The target was an FAD/FMN-containing dehydrogenase from Ferrimonas.

Target sequence: MKKYLVAAALSAATVFPAAALEMGQPLPYLTLEDQHGGAHSLTGNVHTLLFTRDKGGSDVASAALDGVEQAQLEAKQVVYVADISIMPSIITSMFALPKMRKQPWLTLMDDKGDATANFPHQTNEVTMVRFENGNVADIQYFSDGAELKTALAL

Starting binder sequence: DDFDYDLSEDELEELGTIFYDALRDSYREDEDYDEDDDDDEEEMEAQIETFASLLKSYKEAKENGDEEGMAEFLSQIVWALSFAQN

Predicted structure:
């Protein structure tokens, strides 16, 4: 004889506001995959976060990082995150990923756009966030790769 | 170019030529196209075949009066072109 108990779970679902990346806030905890499938958890060792949400922004970032290797980014504690959710999946798999896998730096990808939904951004630009003592200290936007490369001291 | 959702057969053929030329130029920049690296040629051929499939899918959507499909495949065609040209 089977007995079924219907338990109404009344624990309030704690709805955390999506983490905001704004002046004075700490880097939110995120785990993202790079273009090679490696998982990365963003922790307190990030000095500079680069963020893009569109093709124009990613082109600026690629121009800034031309000739740069991942070890150089790591030495300066630079992390690059891209929201790629606007791309159709066939475009991501057939065009974007093959190109990114040939780059000597890592791109951490938000493939659904949920993890970075509240990141500051501007169309066709790279968002550069600087951290001091683990908190956001500066937010800048770049539309030119050479200016961004200079700002990164690369 | 003023794209709309109603591309002719001649325009589709022209897009195929534009894509192919841009893609080959991208692979040949600064001798990144290494004849000793067969993987680059296979990758480029797969990308060419994928683009041809997008053009075919657009044409089929047009023949079926599928306006949503036409818009979707045109968007993917434009995306693919942006990667080949950059």

All structures and binding outcomes described here were computed, not measured.

## Step 1: Leucine at 19

In the starting binder, the first parent, phenylalanine 19 was changed to leucine. Its ring, on helix 1, had rested against the target's Phe95. Computed binding went down sharply, and no reliable complex was predicted. Leucine probably lacked the ring's reach.

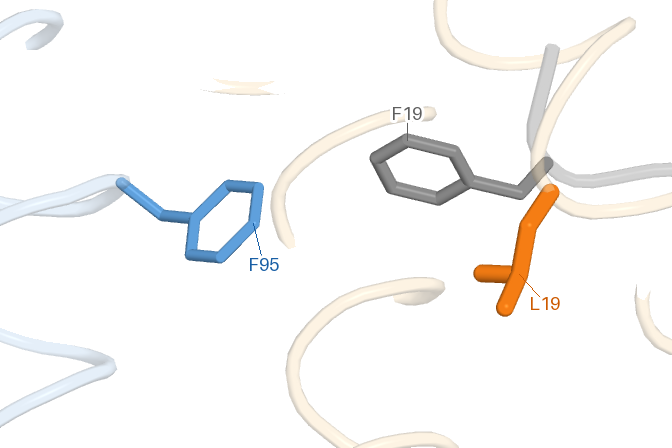
Phenylalanine 19 (gray) to leucine (orange), overlaid on the parent's pose, with target Phe95 (blue). Only one of the repeated predictions is pictured each time, with dashes for its possible hydrogen bonds; the text counts only contacts that most of the models share.

## Step 2: Glycine at 19

Changing phenylalanine 19 to glycine removed the side chain facing target Phe95. Computed binding fell steeply, leaving the binder's placement uncertain. Glycine offers no side chain to pack and may also have loosened the helix.

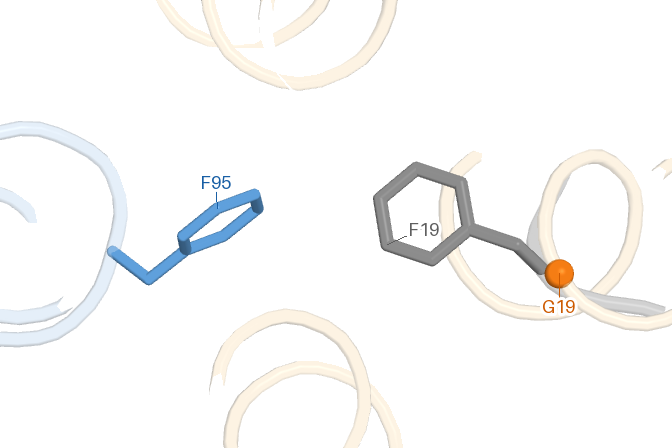
Phenylalanine 19 to glycine, overlaid on the parent's pose, with target Phe95.

## Step 3: Isoleucine at 43

On helix 2, glutamate 43 was changed to isoleucine. The glutamate had lain against target Pro98 and formed a salt bridge with Lys102. Computed binding went down.

Isoleucine kept the Pro98 contact but lost the bridge, and the binder shifted. Its Leu54 reached target Ile90, while its Thr50, Gln76 and Trp79 left target Phe95, Pro88 and Lys55, respectively. The beta-branched side chain may have fitted this helical site awkwardly.

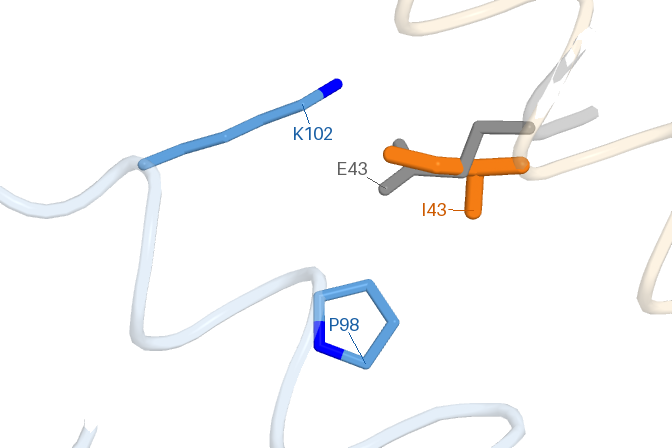
Glutamate 43 to isoleucine, with target Pro98 and Lys102.

## Step 4: Valine at 46, leucine at 83

This step combined alanine 46 to valine with phenylalanine 83 to leucine. Ala46, on helix 2, had grazed target Met94, whereas Phe83, on helix 3, had nestled among target Lys55, Met87, Ile91, Phe95 and Ala96. Computed binding dropped heavily, with no dependable pose. Losing the well-surrounded ring was the likelier cause, though neither substitution was tested alone.

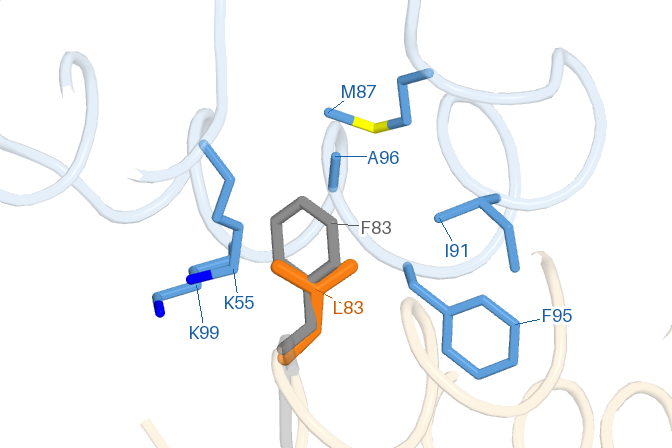
Phenylalanine 83 to leucine, with target Lys55, Met87, Ile91, Phe95, Ala96 and Lys99.

## Step 5: Serine at 10, asparagine at 24

Helix 1 received aspartate 10 to serine and arginine 24 to asparagine. Neither original residue had touched the target consistently. Computed binding went far down, and the binder could not be placed reliably. The interface contacts did not explain this.

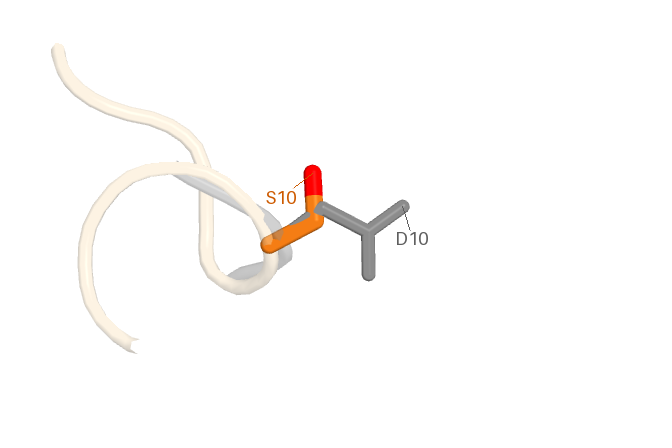
Aspartate 10 to serine, overlaid on the parent's pose, with no target residue near enough to draw.

## Step 6: Aspartate at 79

Tryptophan 79, on helix 3, was changed to aspartate. Its indole had spread across target Lys55, Ile86, Met87, Pro88 and Ile91. A large fall in computed binding followed, and no convincing complex emerged. A short, charged side chain was presumably poor cover for this mostly nonpolar patch.

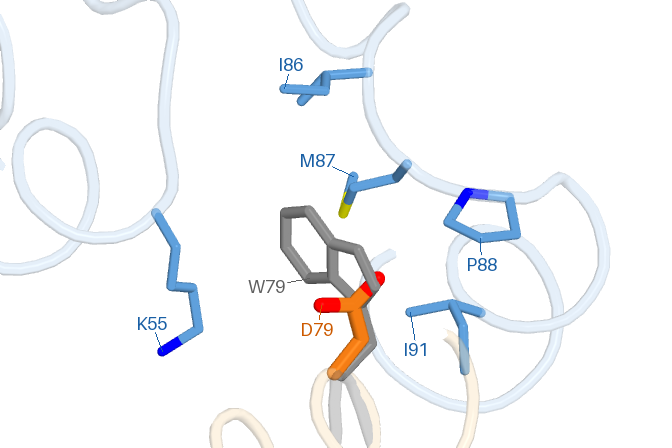
Tryptophan 79 to aspartate, overlaid on the parent's pose, with target Lys55, Ile86, Met87, Pro88 and Ile91.

## Step 7: Leucines at 76 and 80

Glutamine 76 to leucine was paired with alanine 80 to leucine, both on helix 3. Gln76 had touched target Pro88, and Ala80 target Phe95. Computed binding plunged, and the docking became uncertain. Leucine may have been too bulky for alanine's place against Phe95, but this step could not separate the two effects.

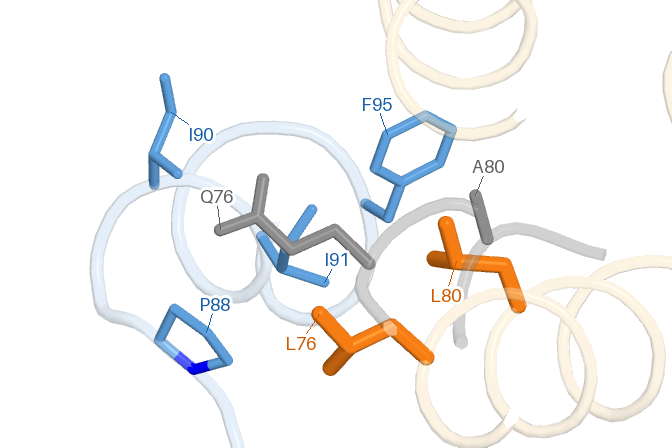
Glutamine 76 and alanine 80 each to leucine, with target Pro88, Ile90, Ile91 and Phe95.

## Step 8: Proline at 82

Serine 82, which had only brushed target Lys55, was changed to proline. Computed binding went down greatly, with no trustworthy pose. Proline cannot donate a backbone hydrogen bond and probably distorted helix 3 between the binder's Trp79 and Phe83.

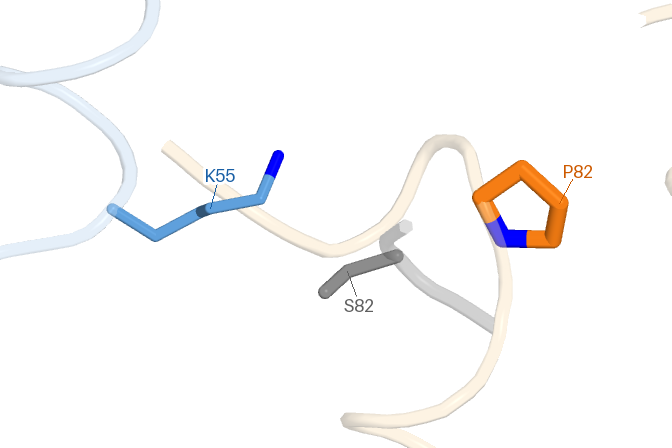
Serine 82 to proline, overlaid on the parent's pose, with target Lys55.

## Step 9: Valine at 19, glutamate at 47

Phenylalanine 19 to valine came with glutamine 47 to glutamate. Both original residues had contacted target Phe95, and Gln47, on helix 2, had also hydrogen-bonded to the backbone of target Met94. Computed binding fell far below the parent's, and no reliable arrangement was found. Either substitution could have been responsible: valine lacks the ring, and charged glutamate lacks glutamine's hydrogen-bond donor.

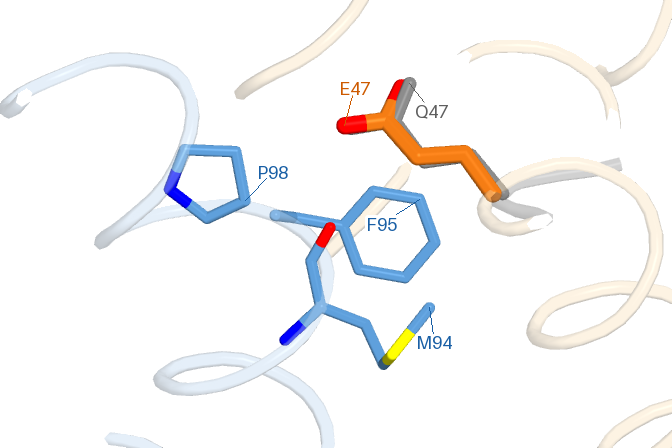
Glutamine 47 to glutamate, overlaid on the parent's pose, with target Met94, Phe95 and Pro98.

## Step 10: Leucine at 43

Glutamate 43, the partner of target Pro98 and Lys102, was changed to leucine. Computed binding went up, and this variant became the parent.

Leu43 still packed against Pro98. The salt bridge was gone, as were binder Thr50's contact with target Phe95 and binder Asn86's backbone hydrogen bond to target Lys99. Since isoleucine had also lost the bridge, the difference probably lay in shape: leucine branches farther from the backbone and suits a helix better.

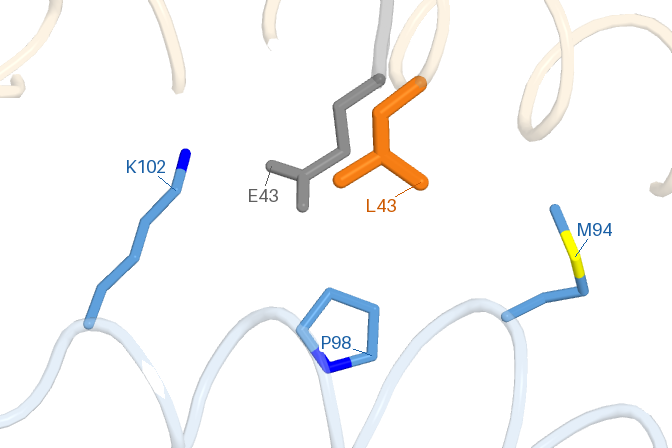
Glutamate 43 to leucine, with target Met94, Pro98 and Lys102.

## Step 11: Leucine at 19, with Leu43

Phenylalanine 19 to leucine was repeated in the new parent, again replacing the ring beside target Phe95. Computed binding declined, though less severely than in step 1. Leu19 made no lasting target contact, while binder Asn86 regained its backbone bond to target Lys99. This supported the idea that leucine was too short here.

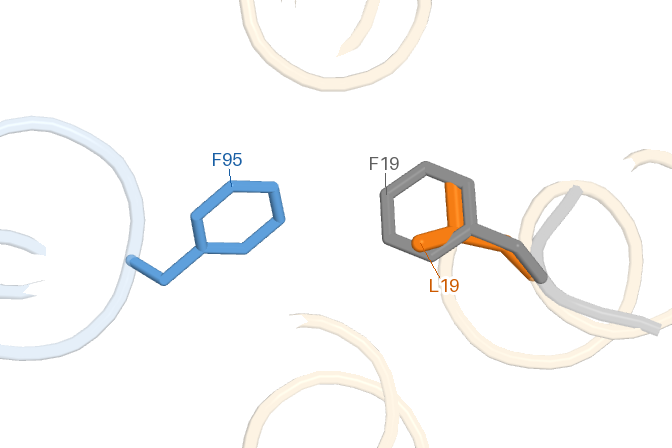
Phenylalanine 19 to leucine, with the parent overlaid on the new pose beside target Phe95.

## Step 12: Leucine at 76, alanine at 82

Glutamine 76 to leucine was combined with serine 82 to alanine. In this parent, Gln76 had met target Pro88 and Ile90, and Ser82 had skimmed target Lys55. Computed binding rose, and both substitutions were carried forward.

Leu76 kept both neighbours and added target Ile91, while Ala82 remained marginal. Better nonpolar packing and alanine's preference for helices could each have helped. The result also cast suspicion on Leu80 in step 7, although the parents differed.

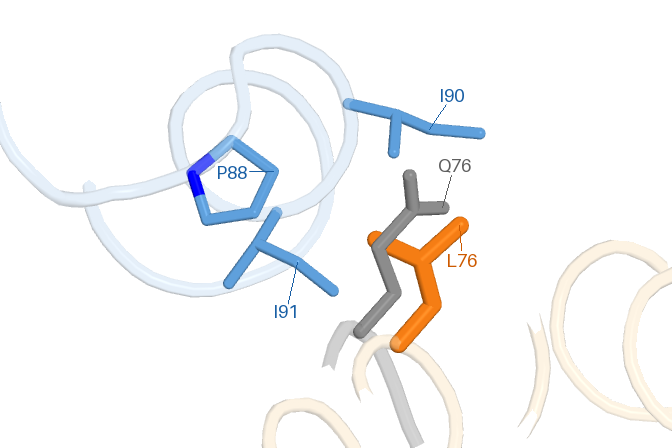
Glutamine 76 to leucine, with target Pro88, Ile90 and Ile91.

## Step 13: Glutamate at 40

Aspartate 40, on helix 2 and salt-bridged to target Lys102, was changed to glutamate. Computed binding held roughly level, so the parent was kept. Glu40 scarcely touched Lys102, suggesting that this bridge contributed little.

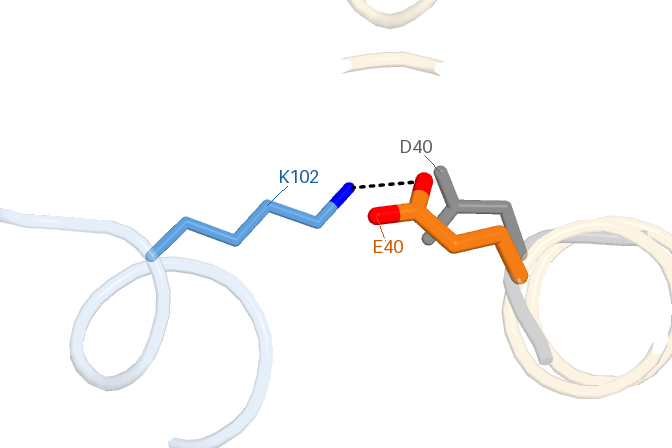
Aspartate 40 to glutamate, with target Lys102.

## Step 14: Valine at 82, glutamine at 83

Alanine 82 to valine accompanied phenylalanine 83 to glutamine. Ala82 had grazed target Lys55, while Phe83 had contacted that lysine along with target Met87, Ile91, Phe95 and Ala96. Computed binding went down steeply.

Val82 pressed against Lys55. Gln83 retained only the Ile91 and Phe95 contacts, with a backbone hydrogen bond to target Lys99, and binder Leu76 lost Ile91. As in step 4, removal of the ring was the probable cause but was not isolated.

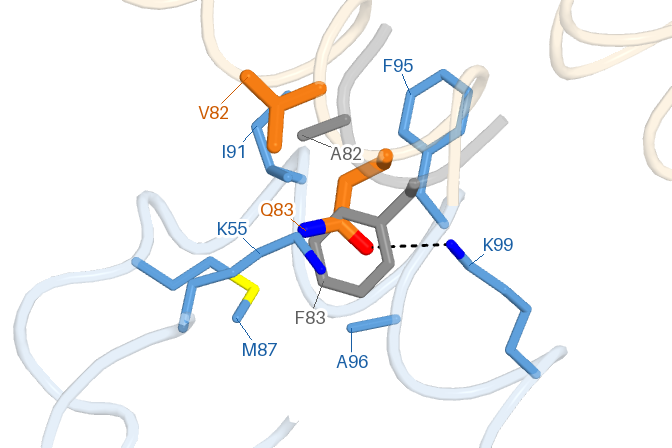
Phenylalanine 83 to glutamine and alanine 82 to valine, with target Lys55, Met87, Ile91, Phe95, Ala96 and Lys99.

## Step 15: Leucine at 86

In the binder's terminal loop, asparagine 86 was changed to leucine. In this parent it had hydrogen-bonded to target Asp59 and, through its backbone, to Lys99. The substitution lowered computed binding. Leu86 made only glancing contact with target Lys55, Asp59 and Lys99, charged residues that apparently favored a polar partner.

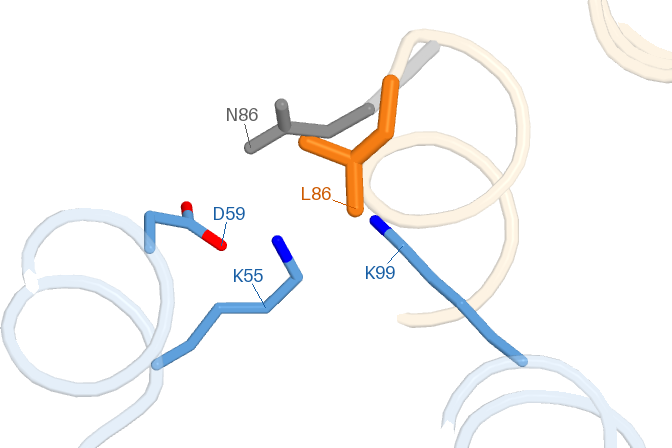
Asparagine 86 to leucine, with target Lys55, Asp59 and Lys99.

## Step 16: Lysine at 25

Aspartate 25, a helix 1 residue without persistent target contact, was changed to lysine. Computed binding was essentially unchanged, and the parent stayed. Lys25 also made no regular contact, which probably explained why reversing the charge mattered so little.

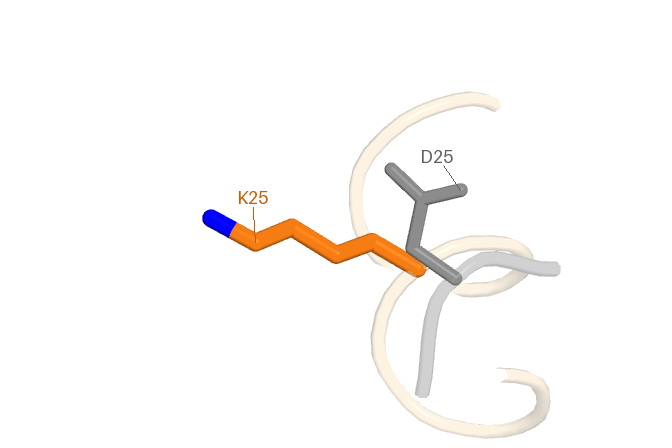
Aspartate 25 to lysine, with no target residue near enough to draw.

## Step 17: Phenylalanine at 54

Leucine 54, on helix 2, was changed to phenylalanine. The leucine had not reliably reached the target. Computed binding went up, and the substitution was kept. Phe54 lay against target Ile90 and Ile91, so the longer side chain probably extended the hydrophobic interface.

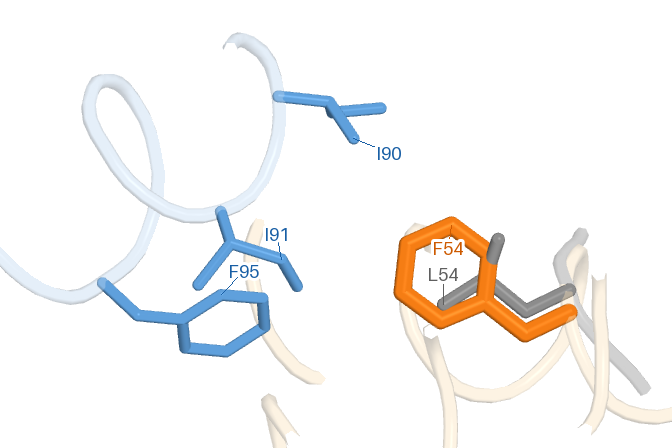
Leucine 54 to phenylalanine, with target Ile90, Ile91 and Phe95.

## What the predictions favored

The best design combined glutamate 43 to leucine, leucine 54 to phenylalanine, glutamine 76 to leucine and serine 82 to alanine. Its computed binding was far above the starting binder's, and its interface was predicted with confidence.

Final binder sequence: DDFDYDLSEDELEELGTIFYDALRDSYREDEDYDEDDDDDEELMEAQIETFASFLKSYKEAKENGDEEGMAEFLSLIVWALAFAQN

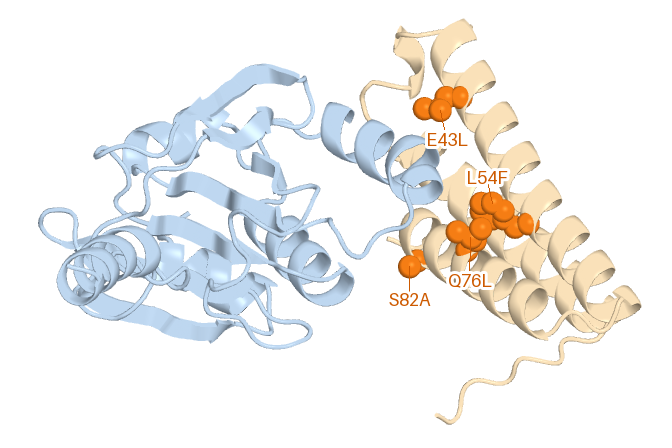
The final complex, with the target pale blue, the binder pale orange and the substituted side chains as orange spheres.

The predictions favored nonpolar cover for the target's surface from Ile86 to Pro98, especially Ile91 and Phe95. The binder supplied it with aromatic rings at 19, 54, 79 and 83 and leucines at 43 and 76, supported by the smaller Thr50 and Ala80.

Polar side chains fitted where they had partners: binder Gln47 with the backbone of target Met94, and binder Asn86 with target Asp59. No particular salt bridge to target Lys102 seemed essential, and in the final model binder Asp30 provided it.

The predictions argued against shrinking the aromatic residues, or placing isoleucine at 43, proline at 82 or leucine at 86. Less certainly, because they were tested only in pairs, they also disfavored extra bulk at 80 and a negative charge at 47.